Client: The target is the Trp operon repressor from unclassified Gammaproteobacteria.

Target sequence: MSVANAKEVKEFTELCINAKNPRLITLLFNLFFTHEELENLSLRVSIVSELIKKEKTQREIAKHLNVSIAKISRGSNELKRTDKKLLAYLESHLHCK

Starting minibinder: MSEEEEPRAIMLALSVILFYKMKGRKSGKPVTIEEMEEGLREVVKDPEMLEFAISFLRLLMNI

Predicted starting complex, target first:
Amino acid sequence: MSVANAKEVKEFTELCINAKNPRLITLLFNLFFTHEELENLSLRVSIVSELIKKEKTQREIAKHLNVSIAKISRGSNELKRTDKKLLAYLESHLHCK
Amino acid sequence: MSEEEEPRAIMLALSVILFYKMKGRKSGKPVTIEEMEEGLREVVKDPEMLEFAISFLRLLMNI
Repeated sequence: MSVANAKEVKEFTELCINAKNPRLITLLFNLFFTHEELENLSLRVSIVSELIKKEKTQREIAKHLNVSIAKISRGSNELKRTDKKLLAYLESHLHCK
Repeated sequence: MSEEEEPRAIMLALSVILFYKMKGRKSGKPVTIEEMEEGLREVVKDPEMLEFAISFLRLLMNI
């Protein structure tokens, strides 16, 4: 919560928001973050995507993504608490193949 | 909130998550979700956009 942290997070988010193409965003993320950090975030997005699609059971999702059923169950519970506007946005824009 | 603002809110939330993941790695002390939310409040001032961005951050980080 220091002033230095506030300035740094503002500068970083401005850098990201001004990167207006996927290639530049990808370069920035790979520059600043480890593969593990990006994979963990990507996995969470995939969990949300599968849960929104409702094409698989939670057990099938856990097996498909190679994660614990506990993590899928947590995701399901979080979606129940999710803002309706956000949920609508994710349903229309989030792809999982 | 306009349709244009939704993807901006998502990108801002993602940026804040990743910024604090990097800070936690460098410091050796994991950053809490509450600290990330506080950082997001520094970045997003519009209340409607902030609520949207916080919801996304909470969704991802509580999984």

Consultant: Every structure here is computed, and every verdict on binding comes from a predicted score for the interface rather than a measurement.

Client: What happens with isoleucine in place of the binder's Leu60, which packs against the target's Arg44 and Val45 and makes a backbone hydrogen bond to Arg44?

Consultant: The variant scores level with the parent sequence. Isoleucine keeps both interactions with Arg44 and gives up Val45, a contact that seems dispensable.

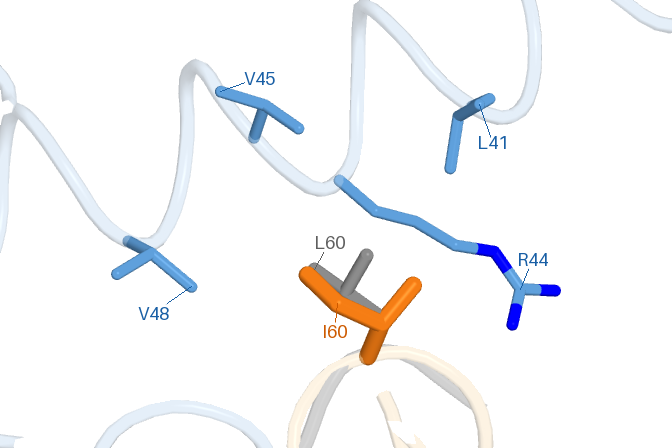
Isoleucine in place of Leu60 beside Leu41, Arg44, Val45 and Val48, with the old side chain gray, the new one orange and target residues blue. In every panel, a dashed line is a polar contact in that particular model; the text follows the consensus of the predictions, so the two can differ.

Client: And isoleucine in place of Leu12, which rests on the target's Ile17?

Consultant: The score hardly moves. The similar side chain still meets Ile17, though the binder's Glu42 loses its salt bridge to the target's Lys10.

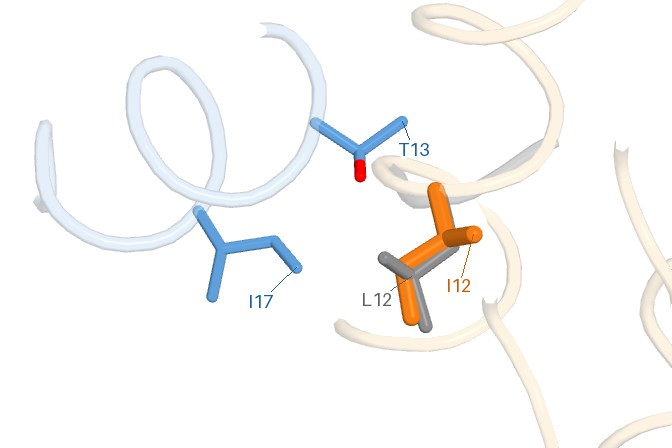
Isoleucine in place of Leu12, with the target's Thr13 and Ile17.

Client: The binder's Lys21 sits near another positive charge, the target's Arg44. What about asparagine there?

Consultant: It makes no real difference to the score. Asparagine only grazes the target's Glu37, and contacts shift along the binder's first helix. Removing the like charge is apparently not enough.

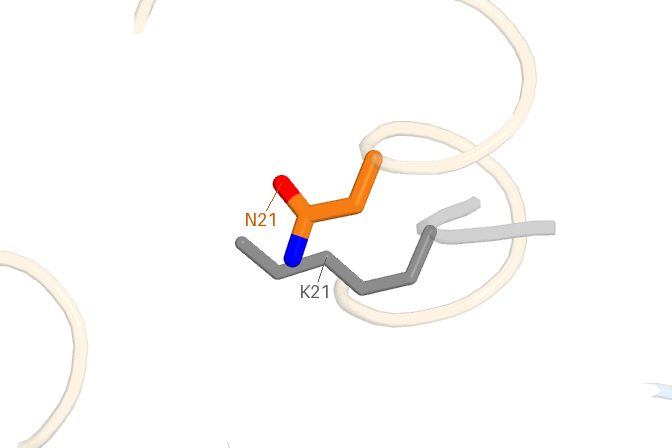
Asparagine in place of Lys21, with no target residue near enough to show.

Client: What about alanine in place of Val16, which just brushes the target's Val9 and Thr13?

Consultant: The modelled interface holds steady. Alanine settles against Val9, so the extra bulk of valine probably adds little.

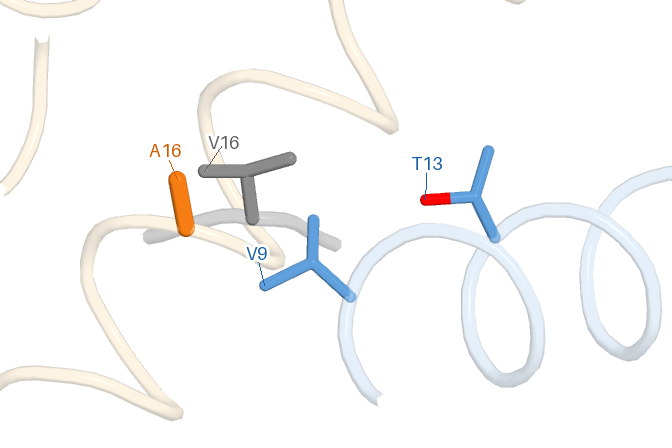
Alanine in place of Val16, with the target's Val9 and Thr13.

Client: Phe19 lies against the target's Glu8, Val9 and Phe12. How does arginine do in its place?

Consultant: About as well as the parent sequence. Arginine loses Phe12 but keeps the other two, adding a salt bridge to Glu8 and a hydrogen bond to the target's Asn5. Polar gains may offset the lost packing.

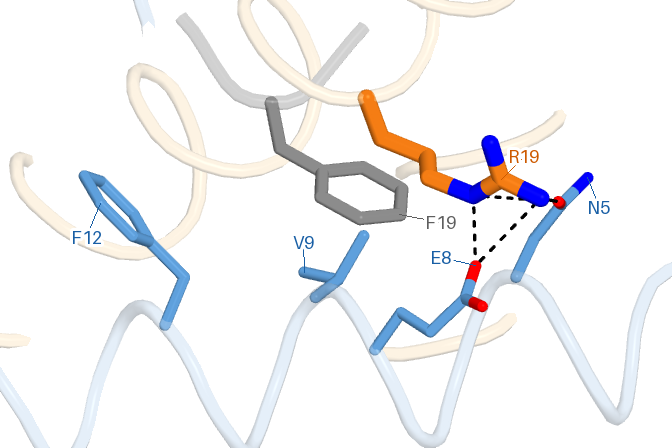
Arginine in place of Phe19, with the target's Asn5, Glu8, Val9 and Phe12.

Client: And leucine in place of that same Phe19?

Consultant: The two are comparable by the score. Leucine covers the same target residues and also reaches Phe33, suggesting that an aromatic ring is optional.

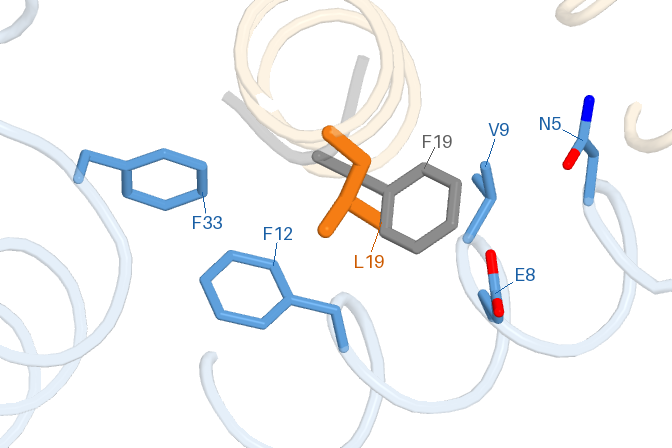
Leucine in place of Phe19, with the target's Asn5, Glu8, Val9, Phe12 and Phe33.

Client: What about tyrosine in place of Phe19?

Consultant: Predicted binding is essentially unchanged. Tyrosine preserves the packing and hydrogen-bonds to the target's Glu8. This patch mixes polar and nonpolar groups, which may explain its tolerance.

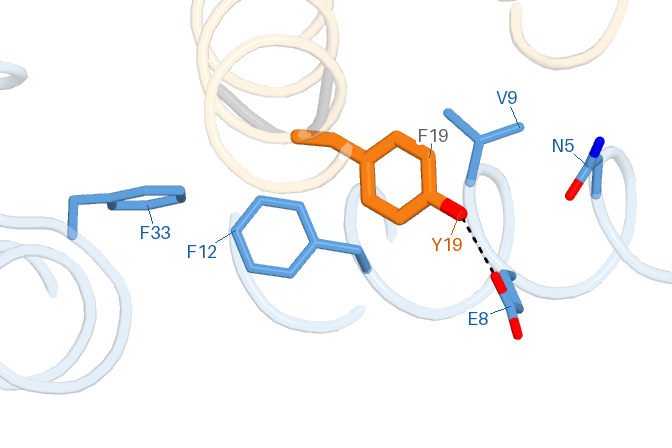
Tyrosine in place of Phe19, with the target's Asn5, Glu8, Val9, Phe12 and Phe33.

Client: Back at Lys21, near the target's Arg44, what does glutamine do?

Consultant: It is predicted to strengthen binding, and Gln21 joins the parent sequence. The like charge is gone and glutamine skims the target's Glu37. Both are also true of asparagine, however, so the contacts leave the difference unexplained.

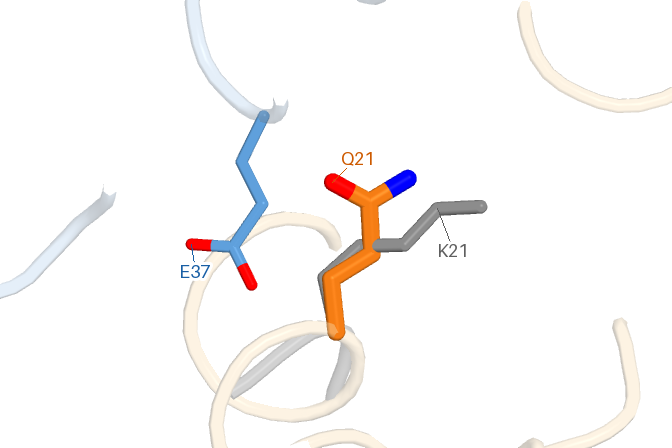
Glutamine in place of Lys21, with the target's Glu37.

Client: How about tyrosine in place of Arg8, which leans on the target's Ile17?

Consultant: The variant ties with the parent sequence. The ring touches the target's Thr13 as well as Ile17, but nearby binder residues lose some contacts while gaining others, perhaps an even trade.

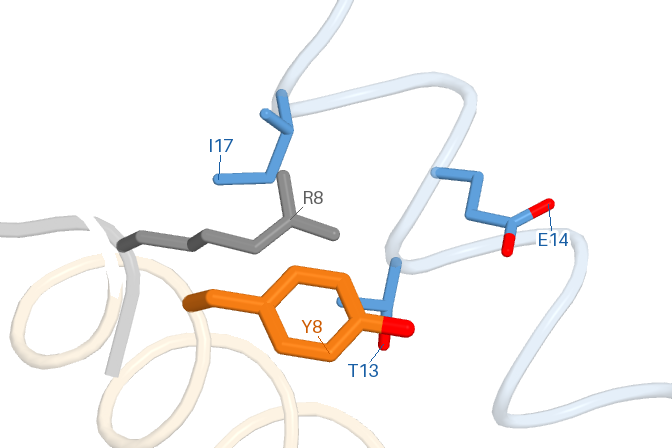
Tyrosine in place of Arg8, with the target's Thr13, Glu14 and Ile17.

Client: Pro7 makes only glancing contact with the target's Tyr89. What follows from serine in its place?

Consultant: The modelled interface improves, and Ser7 is carried forward. Serine packs against Tyr89 and hydrogen-bonds to it. The binder's Glu3 does likewise with the target's His93, while its Glu51 no longer sits near the like-charged Asp83 of the target. The hydroxyl probably helps, and removing a rigid proline may let the start of the helix settle.

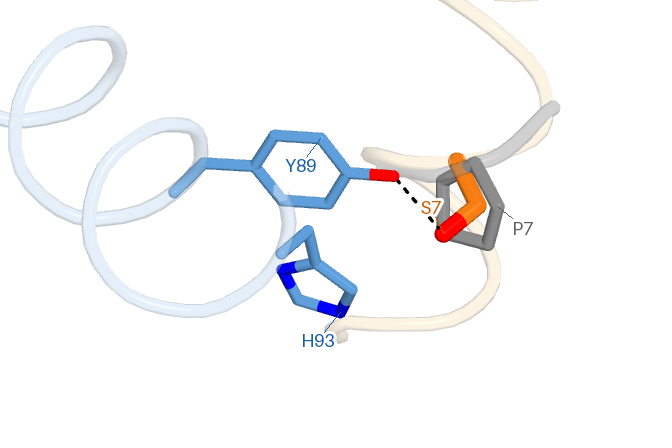
Serine in place of Pro7, with the target's Tyr89 and His93.

Client: What about tyrosine in place of Leu12, the residue on the target's Ile17?

Consultant: It scores neither clearly above nor below the parent sequence. Tyrosine keeps Ile17, adds the target's Thr13 and hydrogen-bonds to its Glu14. Losses elsewhere may cancel this, including the bond from the binder's Arg25 to the backbone of the target's Phe32.

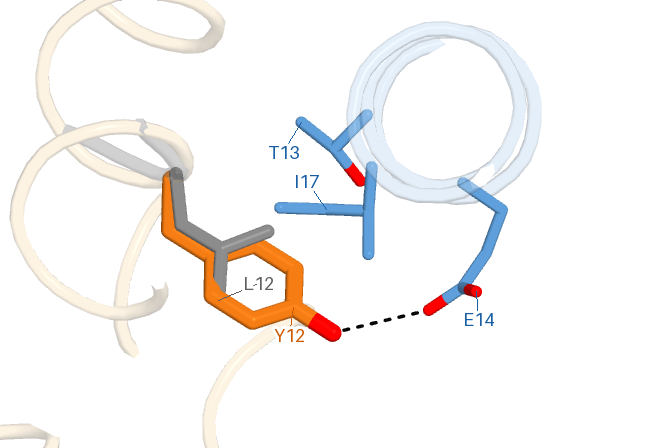
Tyrosine in place of Leu12, with the target's Thr13, Glu14 and Ile17.

Client: Leu59, in the third helix, nestles against the target's Val48, Glu78 and Leu79. What does glutamate do there?

Consultant: The variant scores far below the parent sequence, and Leu59 stays. No reliable bound arrangement emerges, so there are no new contacts to describe. Glutamate would probably bury a charge against nonpolar side chains, next to the already negative Glu78.

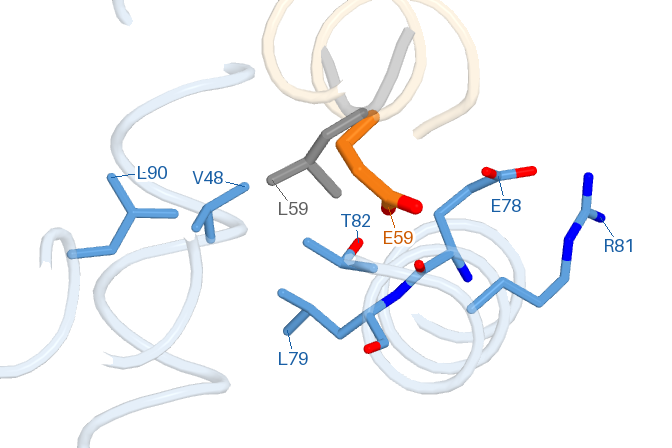
Glutamate in place of Leu59, overlaid on the parent sequence's pose, with the target's Val48, Glu78, Leu79, Arg81, Thr82 and Leu90.

Client: And aspartate in place of Glu35, a second-helix residue with no consistent target contact?

Consultant: The score stays about where it is. Aspartate finds no lasting partner either, and an exchange of acids off the interface would be expected to matter little.

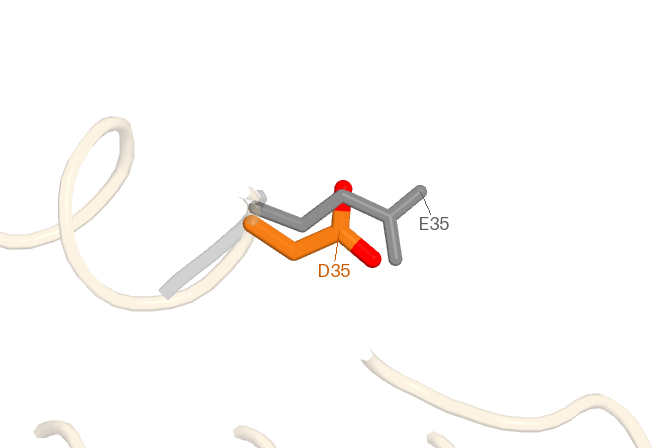
Aspartate in place of Glu35, with no target residue within drawing range.

Client: What of lysine in place of Glu6, which lies against the target's Tyr89?

Consultant: The mutation is neutral by the score. Lysine also packs against Tyr89, with minor contact changes elsewhere, so the sign of the charge seems unimportant here.

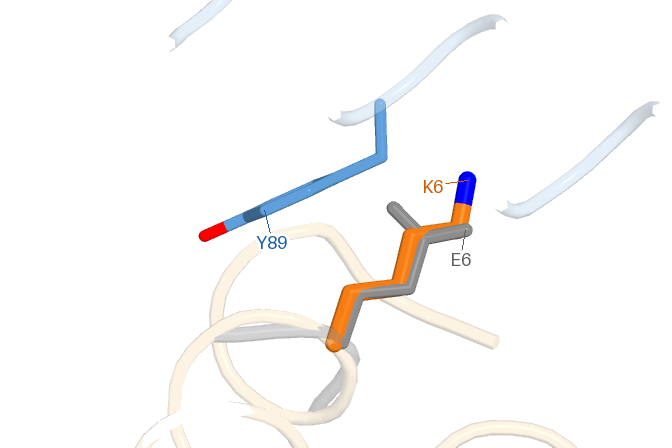
Lysine in place of Glu6, with the target's Tyr89.

Client: Ser15 touches the target's Phe12, Thr13 and Cys16. How does leucine fare in its place?

Consultant: The variant is superior by the score and becomes the parent sequence. Leucine keeps those partners and extends to the target's Ile17 and Phe29, while the binder's Met11 lets go of the target's Cys16, Ile25 and Phe29. A larger, oily side chain probably fills this mostly hydrophobic patch better than serine.

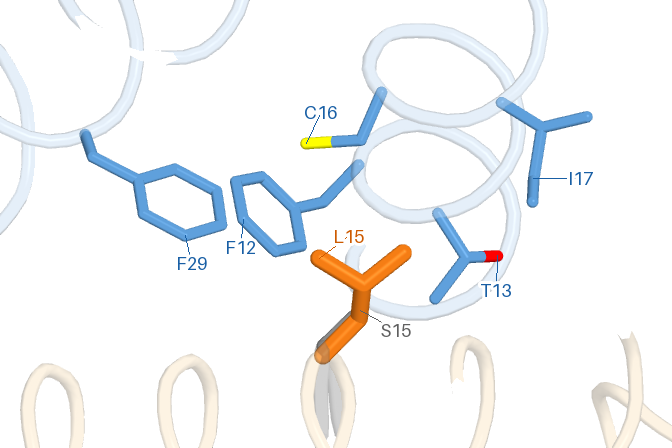
Leucine in place of Ser15, with the target's Phe12, Thr13, Cys16, Ile17 and Phe29.

Client: Arg25 forms a salt bridge with the target's Glu37, packs against it and Thr34, and hydrogen-bonds to the Phe32 backbone. What about methionine in its place?

Consultant: That is predicted to weaken binding, so Arg25 remains. Of those contacts, methionine retains only the packing on Glu37, and the binder's Lys23 also loses its salt bridge to the target's Glu8. The likely cause is that methionine supplies neither a charge nor a side-chain hydrogen-bond donor.

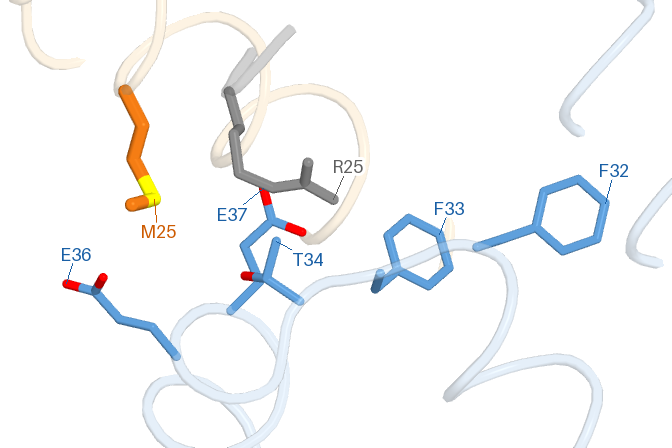
Methionine in place of Arg25, with the target's Phe32, Phe33, Thr34, Glu36 and Glu37.

Client: Which design comes out best overall?

Consultant: The one with serine in place of Pro7, leucine in place of Ser15 and glutamine in place of Lys21. It scores far above the starting design, and its interface is predicted with confidence.

Final sequence: MSEEEESRAIMLALLVILFYQMKGRKSGKPVTIEEMEEGLREVVKDPEMLEFAISFLRLLMNI

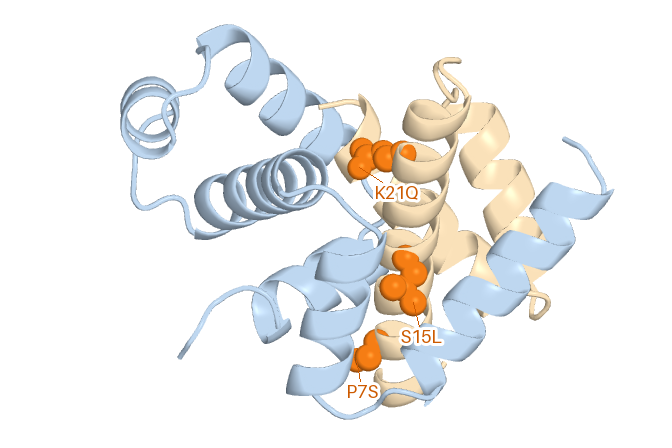
The final complex, with the target pale blue, the binder pale orange and side chains that differ from the start as orange spheres.

Client: So what does this target want from a binder?

Consultant: The predictions favor hydrophobic packing from the binder's first and third helices. Leucine suits position 15, against the target's Phe12, Cys16, Ile17 and Phe29, and position 59, against its Val48 and Leu79. The binder's Leu18 also covers the target's Phe29, Phe33, Leu38 and Leu41, and its Phe52 and Phe56 flank the target's Leu86, though no variant tests these three.

Around that core, the predictions favor specific polar partners: arginine at 25 for the target's Glu37 and Phe32 backbone, and serine at 7 for its Tyr89. Glutamine is preferred at 21, for unclear reasons. Binder positions 6, 8, 12, 16, 19, 35 and 60 tolerate the mutations tried, and extra contacts there bring no clear gain. The changes to avoid, by these predictions, are an acid at 59 and a nonpolar replacement for Arg25.